Researcher: The binder covers a helix of a bacterial response regulator, along with the loop and strand that follow it. It is a nanobody, numbered here sequentially along its chain.

The target is: MSKGKILVVDDEPELVRAVSMRLRAEGYDVLTAMDGMQATNVAMRETLDLIILDIGMPAGDGHVVARRLRESIRTSAIPIIFLTAKTSELDFSRAYDEGVDKYITKPYDPLELMSAVDSLMRTGDQRQVT

The starting design is: QVQLQESGGGLVQAGDSLRLSCTTSGSTEGIYLRGWFRQAPGEEREFGASIWNNGDTDYADSVKGRFTISRDNAKNTVYLQMNSLKAEDTAVYYCAARDRGIRRDRRNSRYWGQGTQVTVSS

Predicted structure:
Amino acid sequence: MSKGKILVVDDEPELVRAVSMRLRAEGYDVLTAMDGMQATNVAMRETLDLIILDIGMPAGDGHVVARRLRESIRTSAIPIIFLTAKTSELDFSRAYDEGVDKYITKPYDPLELMSAVDSLMRTGDQRQVT
Amino acid sequence: QVQLQESGGGLVQAGDSLRLSCTTSGSTEGIYLRGWFRQAPGEEREFGASIWNNGDTDYADSVKGRFTISRDNAKNTVYLQMNSLKAEDTAVYYCAARDRGIRRDRRNSRYWGQGTQVTVSS
Repeated sequence: MSKGKILVVDDEPELVRAVSMRLRAEGYDVLTAMDGMQATNVAMRETLDLIILDIGMPAGDGHVVARRLRESIRTSAIPIIFLTAKTSELDFSRAYDEGVDKYITKPYDPLELMSAVDSLMRTGDQRQVT
Repeated sequence: QVQLQESGGGLVQAGDSLRLSCTTSGSTEGIYLRGWFRQAPGEEREFGASIWNNGDTDYADSVKGRFTISRDNAKNTVYLQMNSLKAEDTAVYYCAARDRGIRRDRRNSRYWGQGTQVTVSS
């Protein structure tokens, strides 16, 4: 039984493979996308519990993806972790406006990433009340 | 319904220190990120520093090593300790918070304070 479905979005195949392997070892179902268009399509078709998203991608800026997801009622609640080498003041300002749930800069600490995922998946469960 | 109240702004000389405070009130249980932005005359509001629920911090390069964000959860207060102030730090400083809310609706979960003026004279 899966602990949830996570989308990993990055144009670096080795990073996607490494992150996906760690997440699957923790019991998550993992989908992947290599650009922003693919990421948006997957998010609109699937029921996702969390997205790990790079900003600097050749075909589809991660800020554009985050904004699109926040503008749709179907996807506006999905937690977003930015995992990115982009660290300008404008990137942080946009992330704040886009309601990003955690900002992790590359090169990243895998323990920090897994801890953020675990925290956001648990927070989502605890805030669901019938 | 989150309210943010800044305090601690003022006129100081270059090289001085100043500590800003921001107290959060209202329905605060969903707040996961607090921070400080600043806006100089004629410029856009820019990120300065933030602190996440788990205590992790992020800083703009322009303030790293000089500014420190911290918090007191018992008082629902975040602080910005500003050391070695420069004339270019002159701005209105806004407290900021993001709230995930009960239904996690990100479209209505961003809050700003009214701002506090910091002026650094040379």

Modeller: All structures and outcomes here are computed, and none is measured. The binder's framework lies against target E89, F92 and S93, its CDR3 runs past Y96 and D97, and CDR1 and CDR2 meet the stretch from G99 to K102.

Researcher: Take Y to H at position 32 in CDR1. The tyrosine hydrogen-bonds to the backbone of target G99 and V100 and rests against D101.

Modeller: The predicted effect is strongly negative, and the variant cannot be placed reliably. Histidine may be too short to make those bonds, though that alone doesn't explain so large a drop.

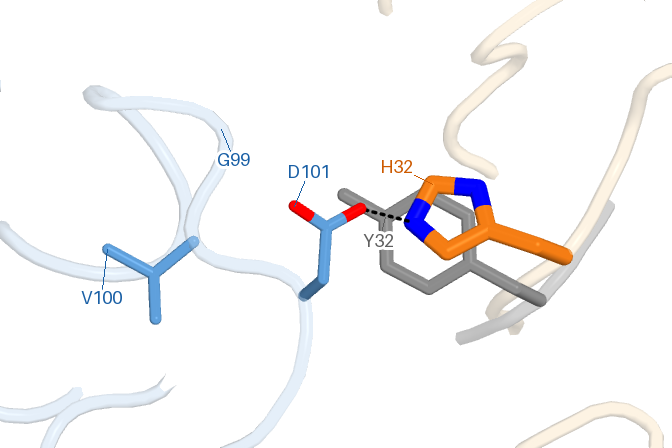
Y to H at position 32 beside target G99, V100 and D101, with the old side chain gray, the new one orange and target residues blue. Each close-up shows one of several predicted models, with close polar atoms joined by dashes; the text follows the consensus of the predictions, so the two can differ.

Researcher: What about N to D at position 54 in CDR2, where the asparagine only grazes target K102?

Modeller: The modelled interface improves, and this becomes the baseline. D54 forms a salt bridge with K102, so a negative charge probably turns a marginal contact into a useful one with little change in size.

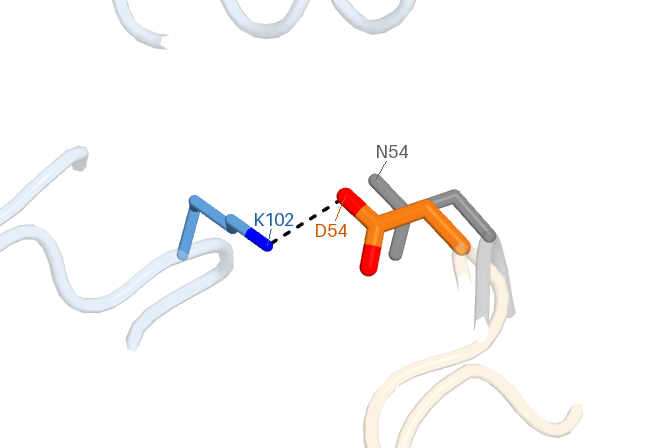
N to D at position 54, with target K102.

Researcher: Next door is N to W at position 53. That asparagine has no lasting contact with the target.

Modeller: This is expected to enhance affinity, and it is carried forward. The pose shifts, and W53 lies against target K102, S119 and L120, with a hydrogen bond to S119. The large ring seems to reach surface that asparagine leaves uncovered.

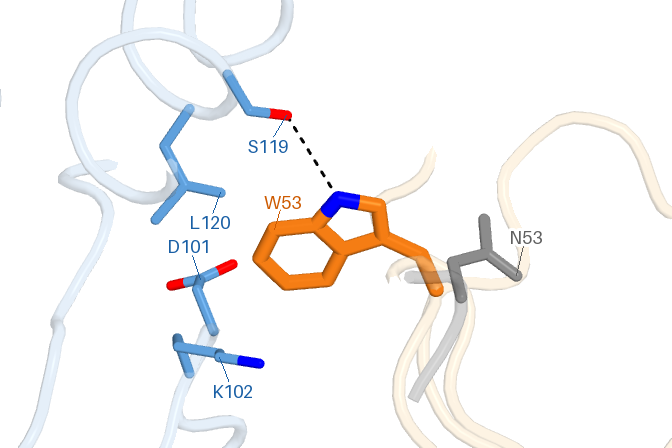
N to W at position 53, with target D101, K102, S119 and L120.

Researcher: And N to P at position 108 in CDR3? This asparagine also lacks a stable partner on the target.

Modeller: It ranks far worse, with no trustworthy binding pose. Lost contacts can't account for that. Proline restricts the backbone and removes its amide hydrogen, which may disrupt the loop's shape.

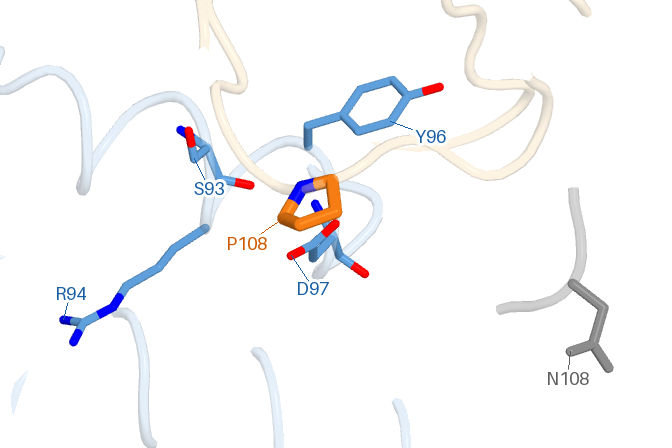
N to P at position 108, laid onto the earlier design's pose, with target S93, R94, Y96 and D97.

Researcher: Consider Y to I at position 32. Here the tyrosine bonds to the target's V100 backbone and touches V100 and D101.

Modeller: The variant is a poorer predicted binder. I32 keeps only the D101 contact. Binder R98 trades its bonds to the Y96 and D97 backbone for one to G99 and a salt bridge with D101, while binder R100 gains a bond to the L120 backbone. These apparently don't make up for the missing tyrosine.

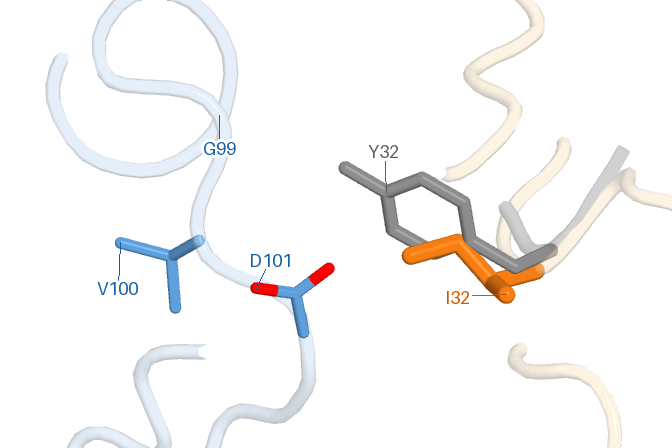
Y to I at position 32, with target G99, V100 and D101.

Researcher: How about R to S at position 106 in CDR3? The arginine forms a salt bridge with target D101 and bonds to the A77 backbone, but sits near the positive R70.

Modeller: The ranking is essentially unchanged, so the baseline stays. S106 has no persistent target contact. Relief from repulsion may offset the lost bonds, or those bonds may contribute little.

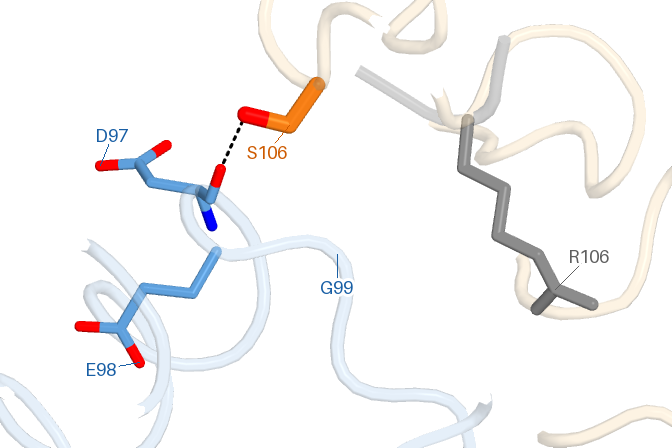
R to S at position 106, with the old binder laid onto the new pose and target D97, E98 and G99 drawn.

Researcher: Now a CDR3 pair, R to P at position 107 and R to K at position 110. R107 brushes target R70 and E71, while R110 lies against Y96 and forms a salt bridge with D97.

Modeller: The predicted effect is positive, and both replacements join the baseline. P107 has no regular target contact, and K110 keeps both interactions. Proline might steady the loop or help by removing a charge near R70, but neither replacement can be credited separately.

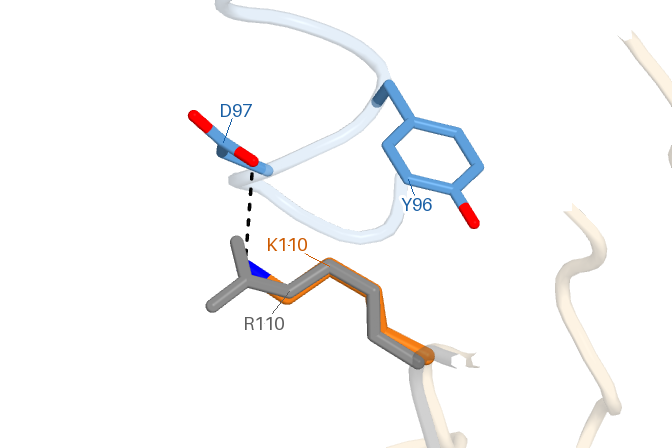
R to K at position 110, with target Y96 and D97.

Researcher: What of W to Y at position 52 with R to M at position 106? The CDR2 tryptophan covers target D101, K102 and Y103, and R106 by now has no consistent contact.

Modeller: The modelled interface deteriorates. Y52 retains K102 and bonds to the Y103 backbone but loses D101, and M106 just skims A77. The smaller ring may cover the strand less well, although the methionine could also be responsible.

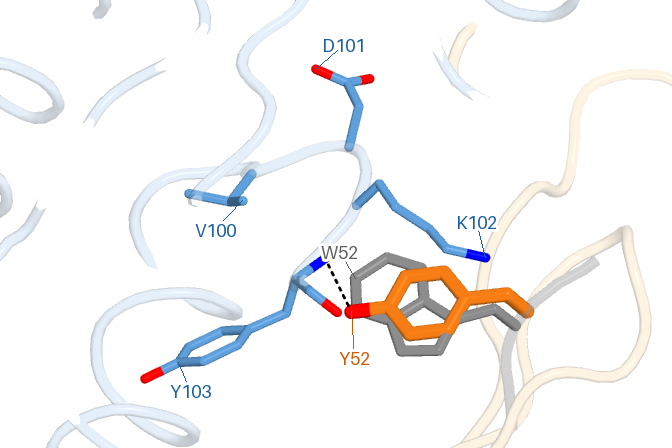
W to Y at position 52, with target V100, D101, K102 and Y103.

Researcher: Take R to D at position 98 in CDR3. The arginine bonds to the target's Y96 backbone and leans on Y96 and G99.

Modeller: That is expected to reduce affinity sharply, and no dependable pose emerges. Aspartate lacks arginine's reach and hydrogen-bond donors, and it probably puts a negative charge close to the target's acidic D97 and E98.

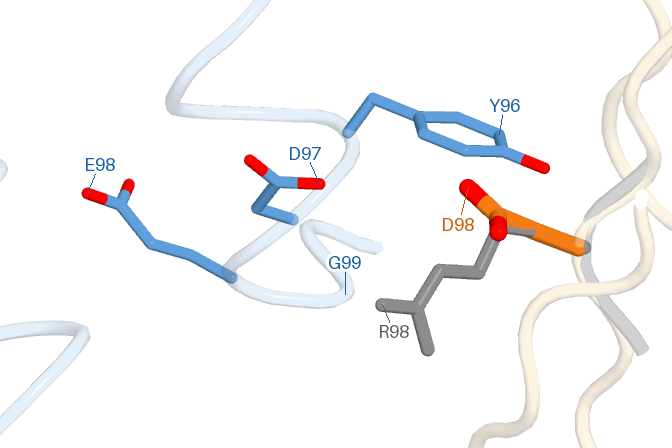
R to D at position 98, laid onto the earlier design's pose, with target Y96, D97, E98 and G99.

Researcher: And R to K at position 100, also in CDR3? This arginine lightly touches target D101, L120 and T123.

Modeller: It ranks worse. K100 still grazes D101 and L120, but a bond that binder N108 makes to the G99 backbone in the baseline disappears. The charge is the same, so arginine's shape may help position the loop.

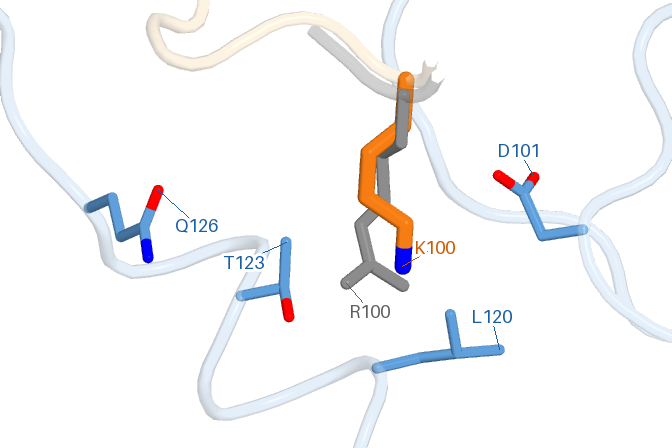
R to K at position 100, with target D101, L120, T123 and Q126.

Researcher: What happens with W to L at position 53, where the ring rests on target K102, S119 and L120?

Modeller: The predicted effect is negative. L53 holds no contact with the target, although binder R100 gains a bond to the D101 backbone. Like the original asparagine, leucine seems too small to span this patch, so hydrophobicity alone appears insufficient.

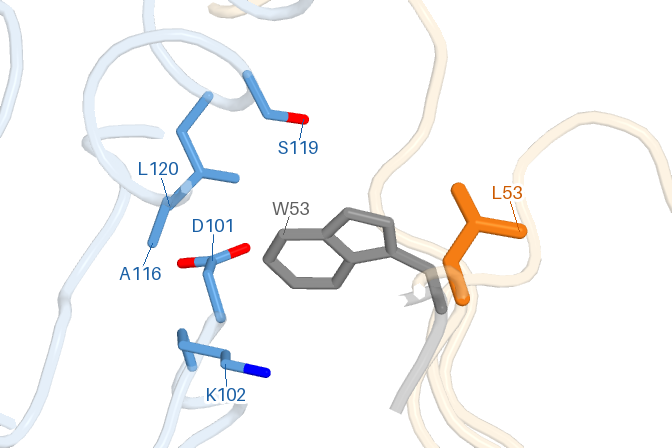
W to L at position 53, with target D101, K102, A116, S119 and L120.

Researcher: Then there is R to H at position 104, a CDR3 residue lying against target P79.

Modeller: No real change in affinity is predicted, and the baseline stands. H104 loses that contact, and binder N108 loses its bond to G99. Neither interaction looks essential.

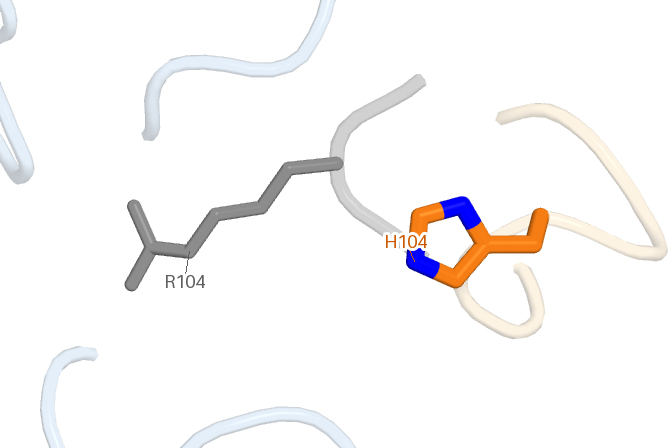
R to H at position 104, with the old binder laid onto the new pose and no target residue near enough to draw.

Researcher: Suppose W to V at position 53 comes with R to K at position 98. W53 covers target K102, S119 and L120, while R98 touches Y96 and G99 and bonds to the Y96 backbone.

Modeller: This is a much poorer predicted binder, with no credible placement on the target. Valine probably gives up the ring's coverage, and lysine may not reproduce arginine's bonding geometry. Their shares of the loss can't be separated.

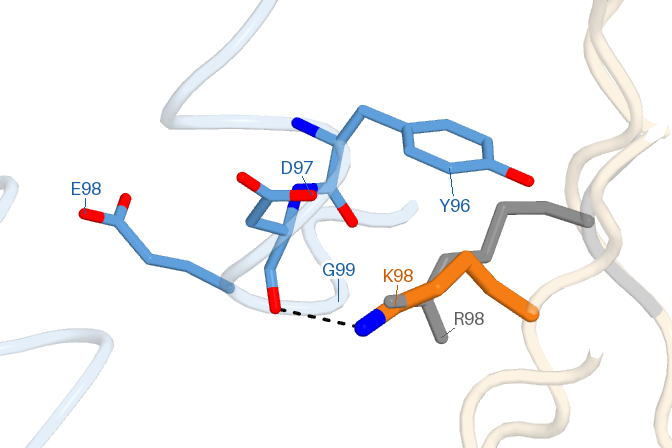
R to K at position 98, with target Y96, D97, E98 and G99.

Researcher: How about Y to T at position 32 with A to I at position 97? Y32 bonds to the target's G99 and V100 backbone and touches D101. In CDR3, A97 bonds through its own backbone to target Y96.

Modeller: The pair is expected to reduce affinity. I97 keeps the backbone bond, but T32 loses both of tyrosine's bonds and scarcely reaches D101. Binder W52 gains contact with V100, and R98 loses contact with G99. Losing tyrosine is a plausible cause, given the other variants there, though isoleucine may contribute.

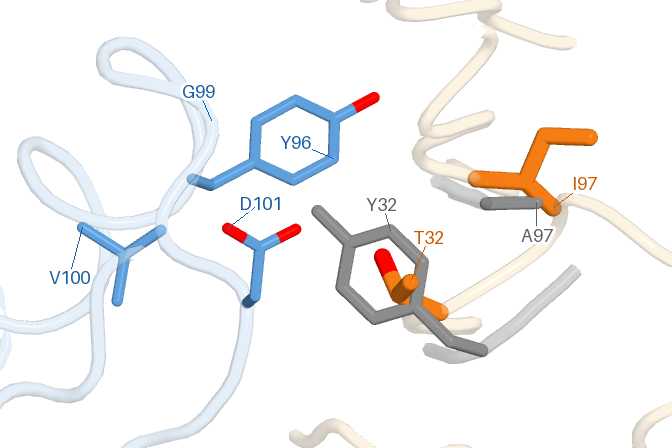
Y to T at position 32 and A to I at position 97, with target Y96, G99, V100 and D101.

Researcher: Consider I to L at position 102 and Y to F at position 111, both in CDR3. I102 brushes target T123, and Y111 uses its backbone to bond to Y96.

Modeller: The predicted effect is neutral, so neither is kept. Both contacts persist, as makes sense for a similar side chain at the periphery and a bond that doesn't use tyrosine's hydroxyl.

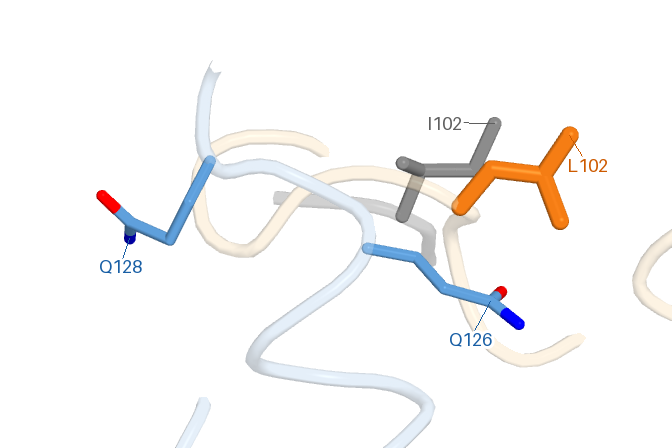
I to L at position 102, with target Q126 and Q128.

Researcher: And L to Q at position 33 in CDR1 with Y to F at position 59 in CDR2? L33 sits against target Y96, and Y59 grazes F92.

Modeller: The modelled interface deteriorates. Q33 makes only light contact with Y96 and V100, while F59 grazes F92 as before. A polar amide may suit the Y96 ring less well than leucine, but the pair doesn't isolate that effect.

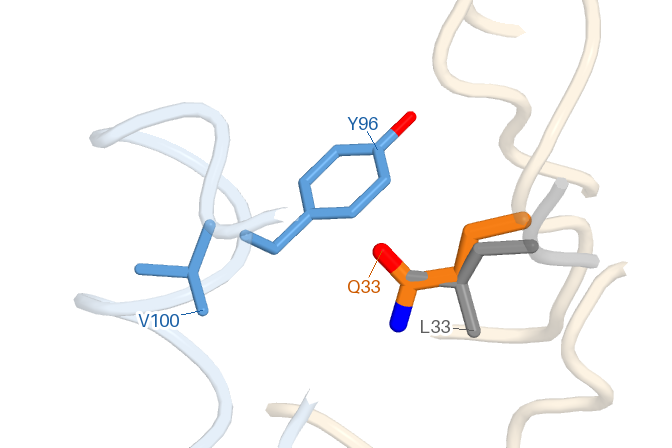
L to Q at position 33, with target Y96 and V100.

Researcher: What about R to F at position 106, where the baseline's arginine has no settled contact?

Modeller: It ranks worse. F106 finds no partner either, and binder N108 loses its bond to G99. The contacts explain little, since the R104 replacement loses that bond without penalty. An exposed hydrophobic group may be unfavorable, which would fit the serine and methionine variants too.

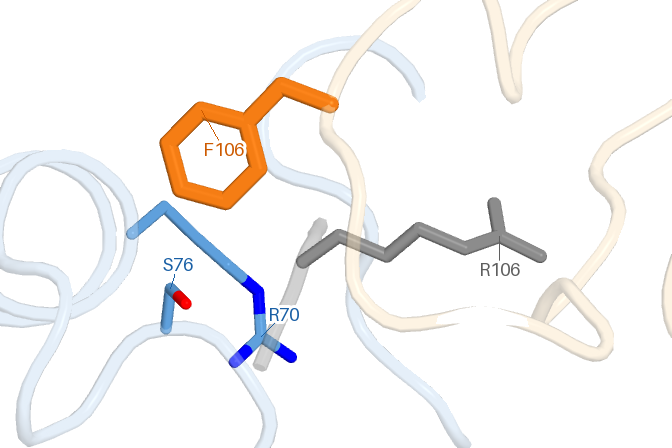
R to F at position 106, with the old binder laid onto the new pose and target R70 and S76 drawn.

Researcher: Which design is best overall?

Modeller: The one carrying D54, W53, P107 and K110. It ranks far better than the start, and its interface is predicted with confidence.

Its sequence is: QVQLQESGGGLVQAGDSLRLSCTTSGSTEGIYLRGWFRQAPGEEREFGASIWWDGDTDYADSVKGRFTISRDNAKNTVYLQMNSLKAEDTAVYYCAARDRGIRRDRPNSKYWGQGTQVTVSS

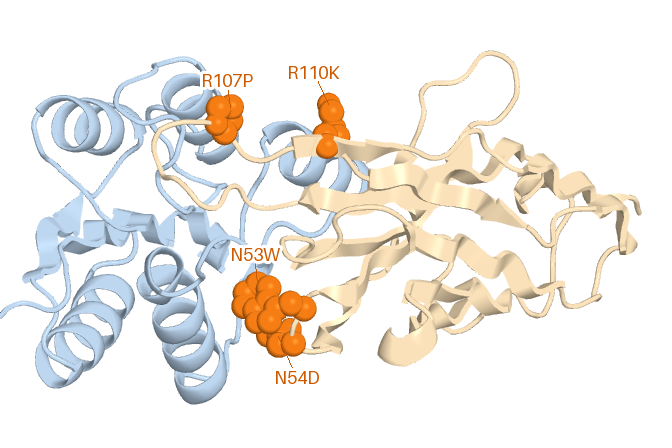
The whole final complex, with the target pale blue, the binder pale orange and side chains that differ from the start as orange spheres.

Researcher: So what does this target want from a binder?

Modeller: The predictions favor surrounding target Y96, here with binder L33, F37, A96, R98, K110 and W112, plus backbone bonds from A97 and Y111. F47 covers target F92 and S93, though the framework contacts are never varied. Along the target's loop, they favor tyrosine at binder position 32 and arginine at 98, both long enough to bond to its backbone. Target K102 suits large rings at 52 and 53, the latter reaching S119 and L120, and acidic partners at 54 and 56. Target D97 pairs with a positive side chain at 110.

They disfavor smaller residues at binder positions 32 and 53, a negative charge at 98, lysine at 100, phenylalanine at 106 and proline at 108. Positions 102, 104 and 111 appear to tolerate the replacements tried, without any predicted gain.